Scientist: Let's start with the minibinder as it stands and the protein it should hold, a bacterial phosphoesterase, or perhaps one domain of it.
Target sequence: MARHEPLTPRSAPILTVGVLSDTHGHLYPRVLQLLQGVDHIVHAGDVGAPQVLTALRAIAPVTAVRGNCDHEAWAANLPVQAEVEVGGVRIVVAHVAPRAGAGDDETPVVLVSGHSHLAAVEQRGGTLALNPGSAGPRRFGRPRTIARLEIRMPAADGPPEKPRTTAEIVPAEE
Starting design: QDEYADYSREDFIIIIEVLLNGFSEKYKDNRRFRRARRRAERVIRDGTREEAKEVAFELMDLLEELMSQ

Folding the sequences together gives this model.
């Protein structure tokens, strides 16, 4: 009886999260285009208008938080901090100073903030700190940006491994 | 006065297309959505910038209402 060789291992699944902040009520088409195809969207506050969330929800599920400028009635249900798990990674978002709290050291964490409009990515051991910059009107010469977070899951039929995270700041200028 | 003075007709068309692409299957049987979609399709083809702006915000307002039900 001939032995059956297994097929080439399948590549690990990749999930993508679009991360943006400080839209201040603006729906720039380049921002929307860059978000096409992501699995989830995180908005780190200063949304500025409910229409921003409506348009983002046309693209993917949205986790959003309240920013300094989000005081009107439509924003009353936005939490100060939110958390979503994507591909085994905890994404904790607040406009200022997100706090992951006590947790399992084995679970990767991404801390997402906004407010400063200063895009940054910093890996701190098992925690990735991410500010996507501002996706709204340009201020003080700062470019418009979003971030793309990739979550590389272990293959379902491969060895057990933790998900890996990487983030990239993406220019959103026309 | 117009916060969107820098938005072109094509900018509003992209917004409209994002909304239609994201919600048409979900609301295909909703009469108000079908009417708004037909108007949006006419505006994409032949509408002015101001008509495209109006339709983009009309669609967003309608979708917010439908999602809250």
């Amino acid at each position: 009886m001939a032995r059956h060789e297994p097929l080439t291992p399948r590549s690990a699944p990749i999930l993508t999260v679009g991360v943006l902040s400080d839209t201040h009520g603006h729906l720039y088409p380049r921002v929307l285009q860059l978000l096409q195809g992501v699995d989830h969207i995180v908005h780190a506050g200063d949304v500025g208008a409910p229409q921003v969330l409506t348009a983002l929800r046309a693209i993917a599920p949205v986790t959003a938080v309240r920013g300094n400028c989000d005081h009107e009635a439509w924003a009353a249900n936005l939490p100060v901090q939110a958390e979503v798990e994507v591909g085994g990674v905890r994404i904790v978002v607040a406009h200022v100073a997100p706090r992951a709290g006590a947790g399992d050291d084995e679970t990767p964490v991404v801390l997402v903030s906004g407010h400063s409009h200063l895009a940054a990515v910093e890996q701190r051991g098992g925690t990735l700190a991410l500010n996507p910059g501002s996706a709204g009107p340009r201020r003080f010469g700062r470019p418009r940006t979003i971030a793309r977070l990739e979550i590389r899951m272990p293959a379902a039929d491969g060895p057990p491994e933790k998900p890996r995270t990487t983030a990239e700041i993406v220019p959103a200028e026309e | 006065q117009d916060e969107y003075a820098d938005y072109s007709r094509e900018d509003f068309i992209i917004i409209i297309e994002v909304l239609l692409n994201g919600f048409s299957e979900k609301y295909k049987d909703n009469r108000r959505f079908r009417r708004a979609r037909r108007r949006a399709e006419r505006v994409i083809r032949d509408g002015t910038r101001e008509e495209a702006k109006e339709v983009a915000f009309e669609l967003m307002d309608l979708l917010e209402e439908l999602m809250s039900q």
How does the starting design sit?

Colleague: It lies across one patch of the target: the loop from Gly25 to Tyr28, the helix starting at Pro29, and the helix residues from Pro50 to Ile59. In the binder's N-terminal loop, Tyr4 hydrogen-bonds to the backbone of the target's Gly25, and Tyr7 to that of the target's Leu27. The binder's first helix brings Asp11 and Ile14 to the target's Pro29, Ile15 to its Leu27, Val18 to its Ile59, Leu19 to its Thr54 and Ala55, and Phe23 to its Arg57 and Ala58. The third helix adds Phe57, Met60, Glu64 and Met67, mostly around the target's Gln51 and Thr54. No lab has tested any of this: the structures are modelled, and each effect is called from a structure prediction model's interface score.

Scientist: The first mutant has two swaps in helix 1, p.Val18Ala and p.Asn21Asp. Val18 rests on the target's Ile59, and Asn21 only grazes its Gln36. How does the pair look for binding?

Colleague: Poor; binding is predicted to deteriorate badly, so the working design stays as it is. The model finds no placement it trusts, so there are no new contacts to read. Alanine's smaller greasy surface may contribute, but the two swaps can't be separated.

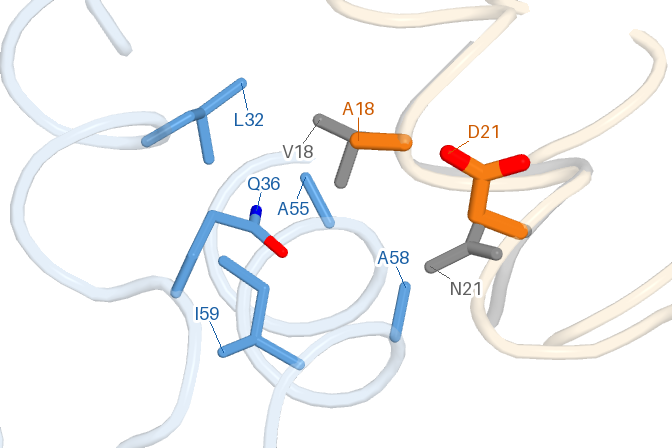
Close-up of p.Val18Ala and p.Asn21Asp, with old side chains in gray, new ones in orange, and target residues, including Ile59 and Gln36, in blue. Here and below, any dashes link polar atoms that lie close in one sampled model; a bond that most other predictions lack is treated as absent in the text.

Scientist: Next, p.Asp11Gln with p.Glu64Gln. Asp11 sits against the target's Pro29, and Glu64, in helix 3, against its Pro50. Summarise the binding consequence.

Colleague: Unaltered binding, as far as the prediction can tell, and the working design is kept. Gln11 still touches the target's Pro29. Gln64 keeps Pro50, adds Thr54 and hydrogen-bonds to the backbone of the target's Gln51. Perhaps these polar side chains are similar enough in size to stand in for one another.

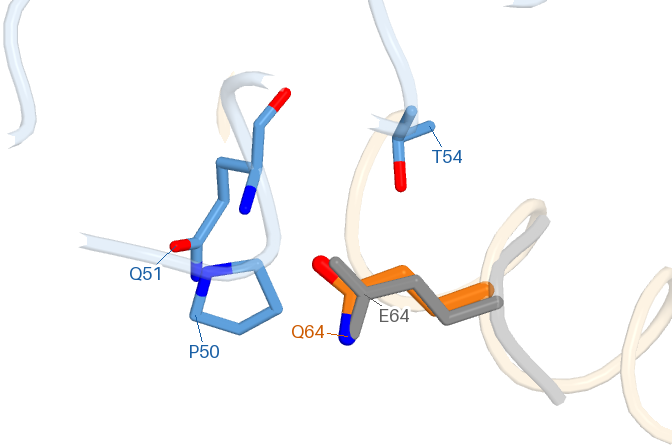
Close-up of p.Glu64Gln beside the target's Pro50, Gln51 and Thr54.

Scientist: Now p.Ile15Gln and p.Met60Asn. Ile15 touches the target's Leu27; Met60 covers its Leu27, Gln51 and Thr54. Is this a gain-of-affinity pair?

Colleague: No, it is predicted to reduce affinity severely, and the working design doesn't change. The binder shifts. Gln15 hydrogen-bonds to the backbone of the target's Gly25 and touches its Gln51, while Asn60 hydrogen-bonds to its Thr54 but loses Leu27. Tyr7 gives up Leu27 as well, and binder Glu3 ends up near the target's Glu72, where like charges repel. A plausible reading is that two polar amides are a bad trade for greasy contact with Leu27.

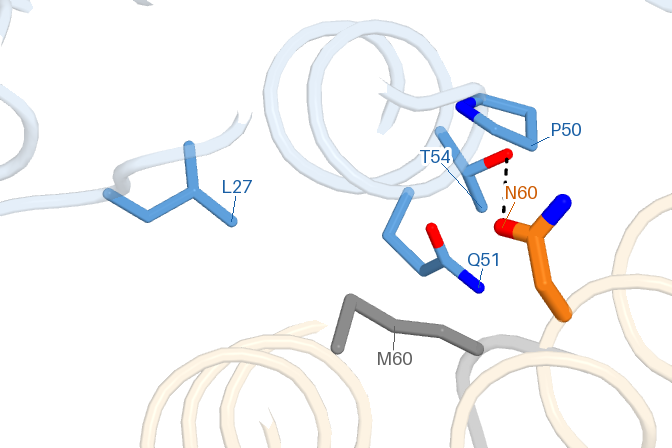
Close-up of p.Met60Asn beside the target's Leu27, Pro50, Gln51 and Thr54.

Scientist: The next mutant joins p.Glu3Pro to p.Glu64Gln. Glu3, in the loop, barely reaches the target's His26, and Glu64 is on Pro50 again. Does it improve binding to the target?

Colleague: Yes, by prediction, and this becomes the working design. Pro3 now rests on the target's His26 and makes a hydrogen bond to it through its own backbone. Gln64 hydrogen-bonds to the target's Thr54, and binder Met67 reaches Arg57. The added contacts at both sites may help, though nothing here says how much each swap contributes.

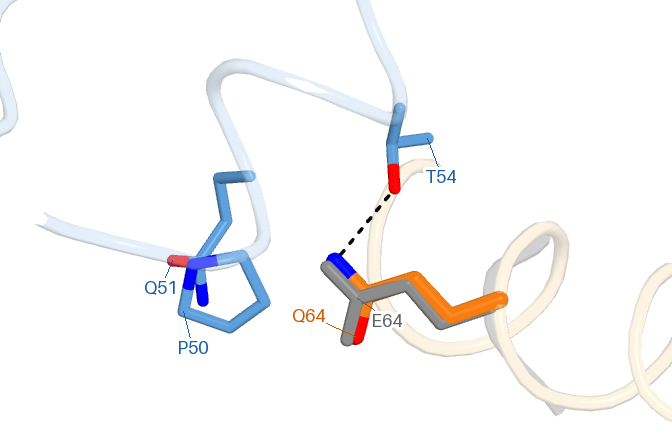
Close-up of p.Glu64Gln beside the target's Pro50, Gln51 and Thr54.

Scientist: On that new background, p.Ile15Val and p.Met60Asp. Ile15 now only brushes the target's Leu27 and Leu32, and Met60 still covers Leu27, Gln51 and Thr54. How does it look for binding?

Colleague: Poor, with a large predicted loss, so both swaps are dropped. No reliable placement comes back. Valine is a mild change from isoleucine, so the charge put at position 60 is the likelier problem, but the pair doesn't prove it.

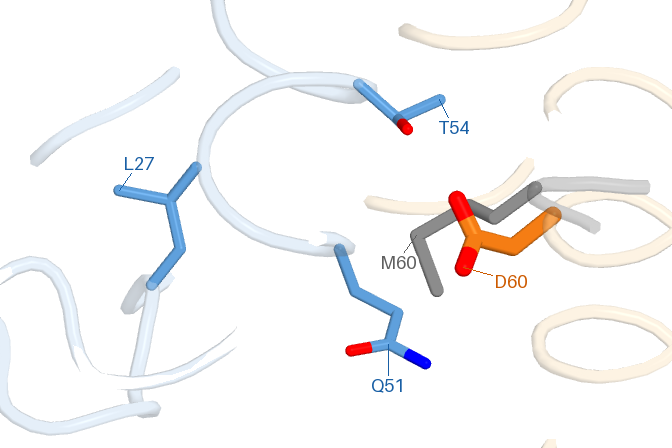
Close-up of p.Met60Asp beside the target's Leu27, Gln51 and Thr54.

Scientist: Then p.Tyr7Trp with p.Asp11Met. Tyr7 hydrogen-bonds to the backbone of the target's Leu27 and Tyr28 and packs against both; Asp11 is on Pro29. What is the binding consequence?

Colleague: Sharply reduced binding, according to the model, and the working design holds. Trp7 still lies on the target's Leu27 and Tyr28 and adds Pro29, but both hydrogen bonds are gone. Met11 keeps Pro29 and picks up Glu174. Losing those hydrogen bonds is a reasonable suspect, with the caveat that Met11 came along too.

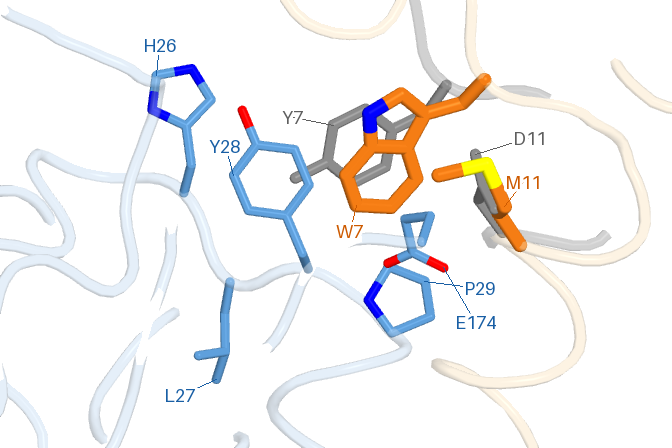
Close-up of p.Tyr7Trp and p.Asp11Met near the target's Leu27, Tyr28, Pro29 and Glu174.

Scientist: Tyr7 again, this time p.Tyr7Val, together with p.Val18Glu. Val18 sits on the target's Leu32 and Ile59. Is this one a gain of affinity?

Colleague: No, affinity is predicted to fall steeply, and neither swap is kept. The model settles on no pose. Valine can't make tyrosine's side-chain hydrogen bonds, and glutamate puts a charge beside greasy target residues; either could be enough.

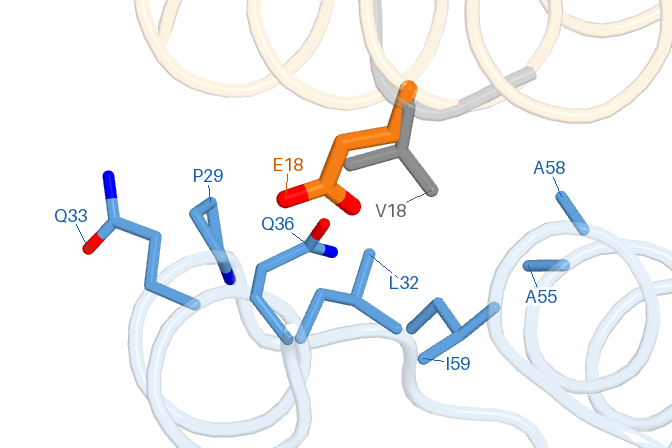
Close-up of p.Val18Glu, laid onto the earlier design's pose, near the target's Leu32 and Ile59.

Scientist: A single swap now, p.Gln64Thr. Gln64 hydrogen-bonds to the target's Thr54. Does threonine improve binding?

Colleague: No, it's predicted to be roughly neutral, and the working design keeps Gln64. Thr64 retains the hydrogen bond to the target's Thr54 and touches Pro50. Elsewhere, Pro3 loses its backbone hydrogen bond to His26, and Phe57 lets go of Gln51, while Tyr7 gains Pro29 and Phe23 gains Thr54. A small polar side chain seems to do the same job here.

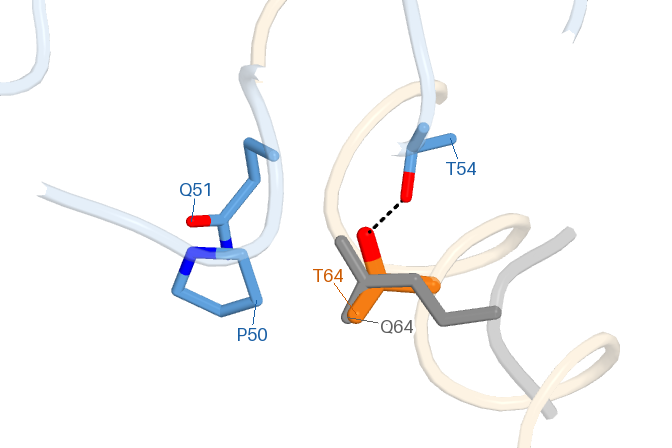
Close-up of p.Gln64Thr beside the target's Pro50, Gln51 and Thr54.

Scientist: Back to the loop with p.Tyr4Arg. Tyr4 hydrogen-bonds to the backbone of the target's Gly25 and packs on Leu27. How does it look?

Colleague: Poor; binding is expected to deteriorate strongly, and Tyr4 stays. Arg4 hardly meets the target's His26 and makes neither of the old contacts. Over in helix 3, Phe57 loses the target's Gln51 and Met60 loses Thr54. With only one swap, the blame falls on position 4: arginine has no aromatic ring to lay on Leu27.

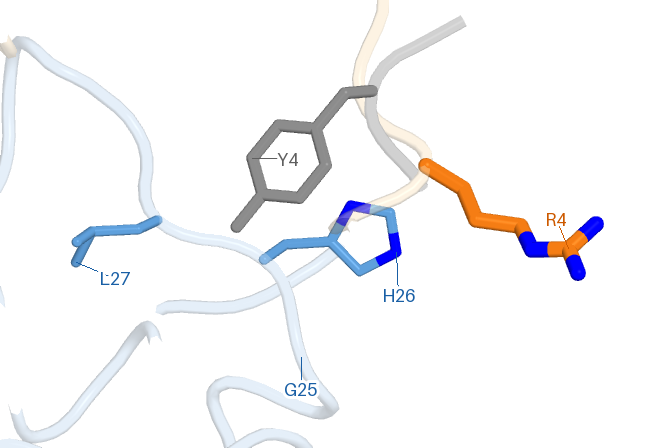
Close-up of p.Tyr4Arg near the target's Gly25, His26 and Leu27.

Scientist: In helix 3, p.Phe57Leu and p.Leu63Arg. Phe57 packs on the target's Gln51, and Leu63 comes just within reach of Thr54. Summarise the consequence.

Colleague: Much reduced binding, on the prediction, so the working design is unchanged. No dependable pose emerges. The new positive charge at 63 looks like the harsher change, but losing the ring at 57 could matter as well.

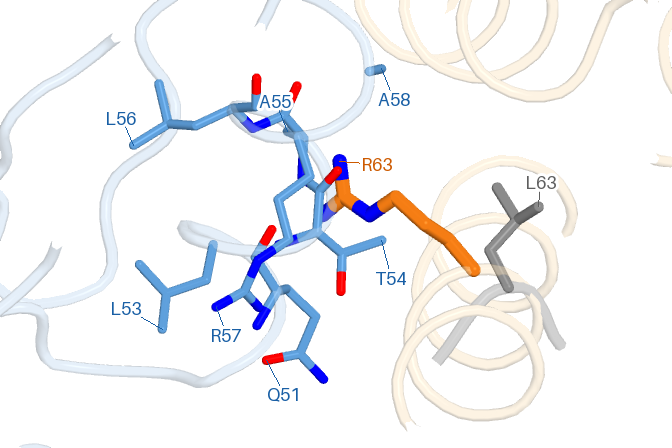
Close-up of p.Leu63Arg, laid onto the earlier design's pose, near the target's Gln51, Thr54 and Arg57.

Scientist: Position 11 alone: p.Asp11Val. Asp11 rests on the target's Pro29. Is that a gain-of-affinity substitution?

Colleague: No, it is predicted to cut affinity heavily, and Asp11 remains. Again there's no trustworthy pose. Glutamine passes at this position in an earlier pair, so a polar side chain may be what suits it, though the contact with Pro29 doesn't show why.

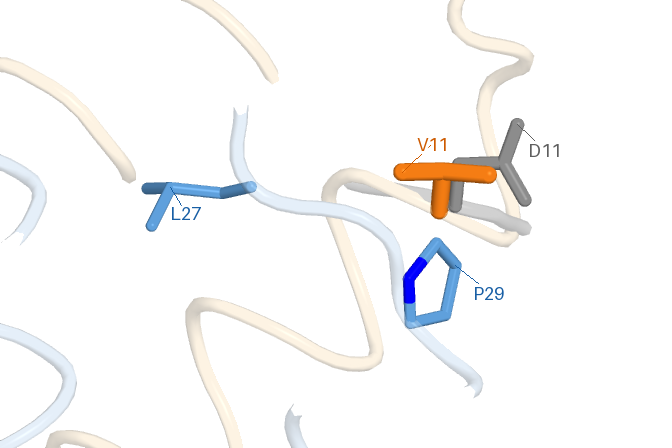
Close-up of p.Asp11Val near the target's Leu27 and Pro29.

Scientist: Next, p.Tyr4His with p.Met67Thr. Tyr4 has the same Gly25 and Leu27 contacts, and Met67 covers the target's Thr54 and Arg57. Does it improve binding?

Colleague: No, it makes predicted binding far worse, and the working design carries on. His4 hydrogen-bonds to the backbone of the target's Leu27 instead of Gly25 and no longer packs there. Thr67 holds nothing steadily. Val18, Phe57 and Met60 each lose a contact too, while Tyr7 gains Pro29. Both new side chains offer less greasy surface, a likely shared weakness.

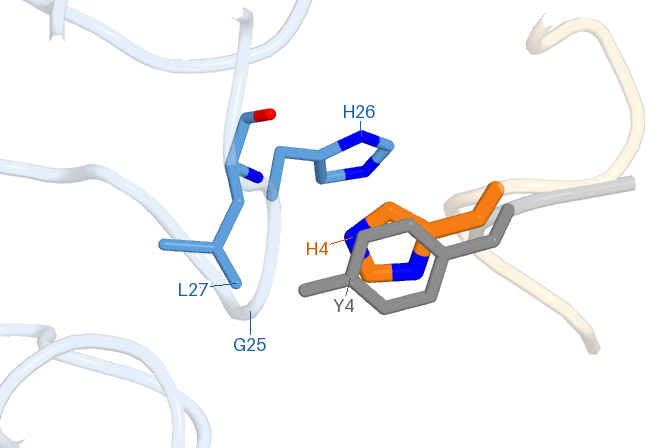
Close-up of p.Tyr4His near the target's Gly25, His26 and Leu27.

Scientist: At the far end of helix 1, p.Phe23Gln. Phe23 covers the target's Arg57 and Ala58. How does this mutant look for binding?

Colleague: Poor, with a large predicted drop, so Phe23 is kept. Gln23 touches only the target's Ala58. Val18 gains Gln36, and Met67 trades Thr54 for Ala58, while Met60 loses Thr54. The probable cause is the loss of a broad greasy ring.

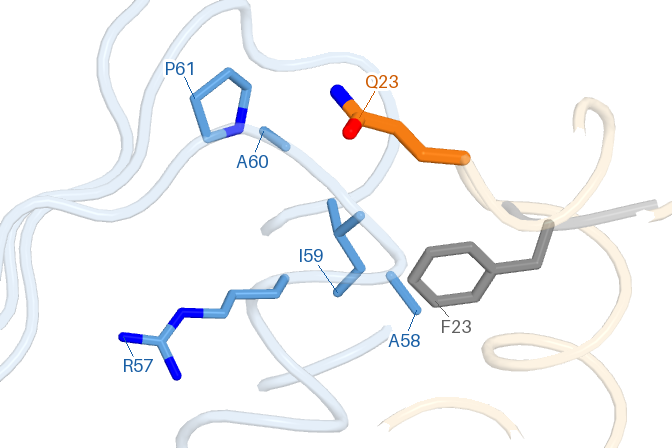
Close-up of p.Phe23Gln, with the old binder laid onto the new pose, near the target's Arg57 and Ala58.

Scientist: Now p.Leu19Phe and p.Leu63His. Leu19 sits on the target's Thr54 and Ala55; Leu63 just skims Thr54. What's the binding consequence?

Colleague: Strongly reduced binding is the prediction, and the working design stands. No convincing placement is found. Phenylalanine may be too bulky at 19, or the polar histidine may be wrong at 63; the pair leaves that open.

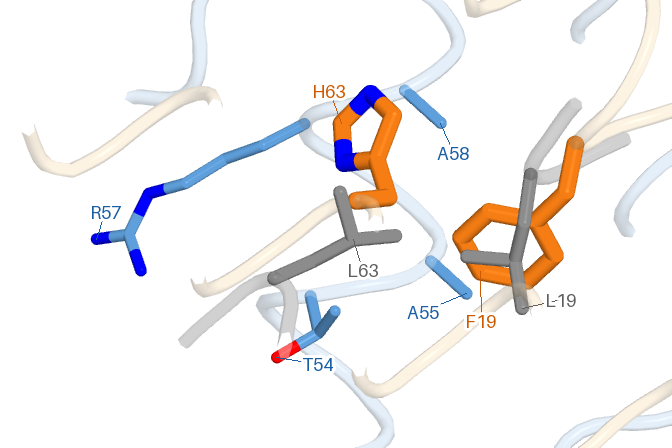
Close-up of p.Leu19Phe and p.Leu63His near the target's Thr54, Ala55 and Ala58.

Scientist: Position 60 alone: p.Met60Leu. Met60 spans the target's Leu27, Gln51 and Thr54. Is it a gain of affinity?

Colleague: No, affinity is predicted to be unchanged, and the working design keeps Met60. Leu60 still covers the target's Gln51 and Thr54 but drops Leu27. One greasy side chain replaces another of similar size, which probably explains the tie.

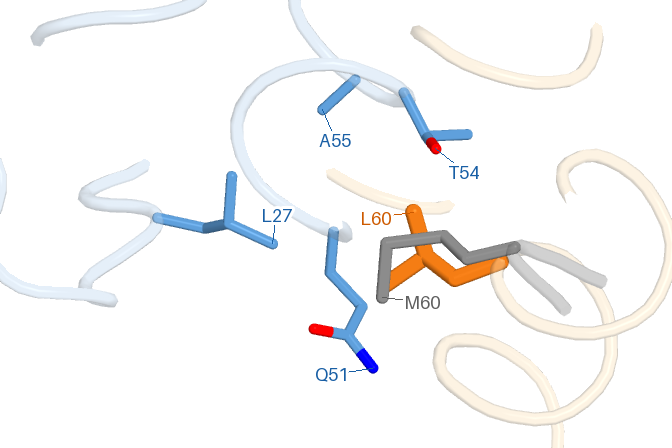
Close-up of p.Met60Leu near the target's Leu27, Gln51, Thr54 and Ala55.

Scientist: And p.Leu19Asp alone, with Leu19 on the target's Thr54 and Ala55. Does it improve binding?

Colleague: No, the model expects much worse binding, so Leu19 stays. The pose is lost altogether. A negative charge in place of a greasy side chain, facing Ala55, is the likely fault.

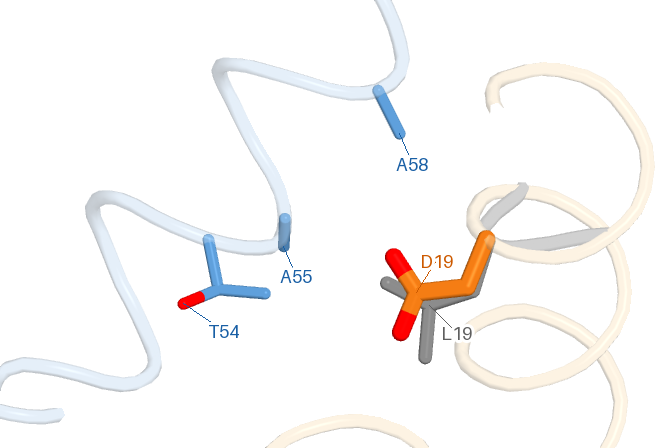
Close-up of p.Leu19Asp, laid onto the earlier design's pose, near the target's Thr54, Ala55 and Ala58.

Scientist: Position 60 once more: p.Met60Phe, from the same Leu27, Gln51 and Thr54 contacts. How does it look?

Colleague: Promising: binding is predicted to improve, and Phe60 joins the working design. It touches the same three target residues. Leu63 gains Thr54, while Tyr7 loses Tyr28 and Met67 loses Arg57. The contacts alone don't account for the gain; a larger aromatic surface may.

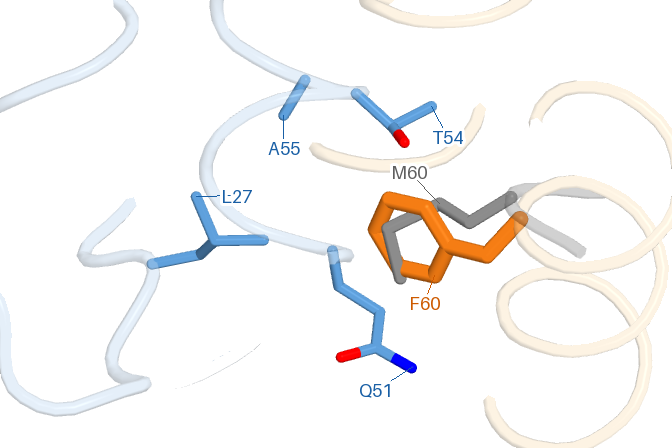
Close-up of p.Met60Phe near the target's Leu27, Gln51, Thr54 and Ala55.

Scientist: With Phe60 in place, p.Phe23Ala. Phe23 still covers the target's Arg57 and Ala58. Summarise the consequence.

Colleague: Reduced binding, by prediction, and Phe23 is retained. Ala23 has no lasting contact with the target. Met67 regains Arg57 but loses Thr54, and Leu63 and Gln64 lose Thr54 too. Alanine is probably just too small to replace the ring.

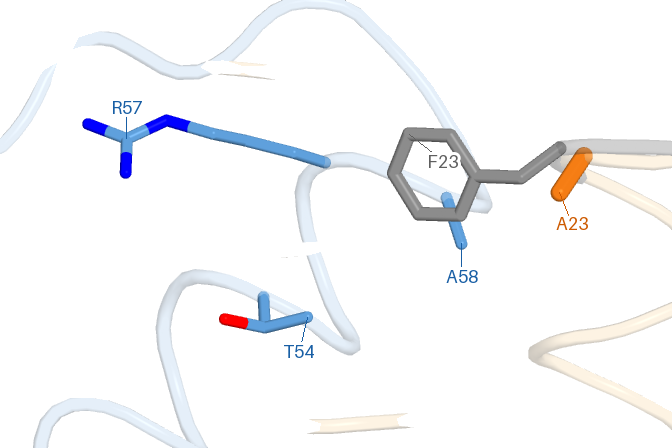
Close-up of p.Phe23Ala near the target's Thr54, Arg57 and Ala58.

Scientist: So which design is the overall best?

Colleague: The one carrying p.Glu3Pro, p.Glu64Gln and p.Met60Phe, predicted to be far better than the start.
Final design: QDPYADYSREDFIIIIEVLLNGFSEKYKDNRRFRRARRRAERVIRDGTREEAKEVAFELFDLLQELMSQ

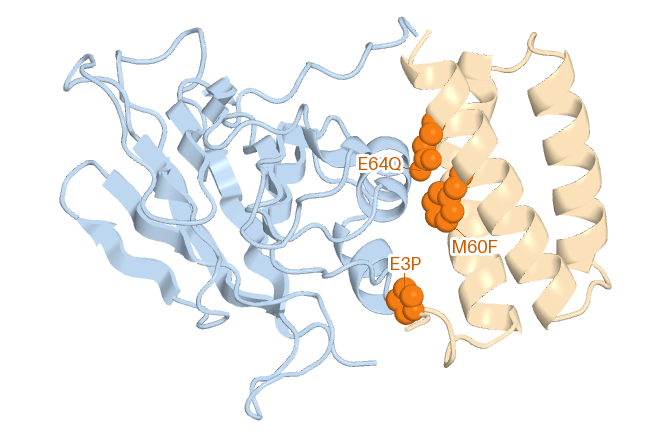
The whole final complex, with the target in pale blue, the binder in pale orange, and the side chains that differ from the start as orange spheres.

Scientist: What does this target want from a binder, then?

Colleague: The predictions favor aromatic and greasy side chains over its helix patch, with a few well-placed hydrogen bonds at the edges. In the loop, keep Tyr4: arginine alone fails there, and histidine fails in a pair. Tyr7 also looks worth keeping for its hydrogen bond to the backbone of the target's Leu27, though both of its replacements come with a second swap.

On helix 1, Leu19 should stay greasy, since aspartate alone loses the pose; phenylalanine is doubtful. Phe23 needs its ring, as both glutamine and alanine cost binding. Val18 probably wants its greasy bulk, on paired evidence only. Position 11 accepts aspartate or, in a pair, glutamine, and valine is one to avoid.

On helix 3, position 60 takes methionine or leucine equally, and phenylalanine does best. Asparagine and aspartate appear only in losing pairs, so polarity there is a risk. Position 64 suits a small or medium polar side chain that can hydrogen-bond to the target's Thr54. Pro3 arrives in a winning pair, so its own share is unknown, and the roles of Ile15, Phe57, Leu63 and Met67 are likewise untested by any single swap. Whether any of these designs really binds is still an open question.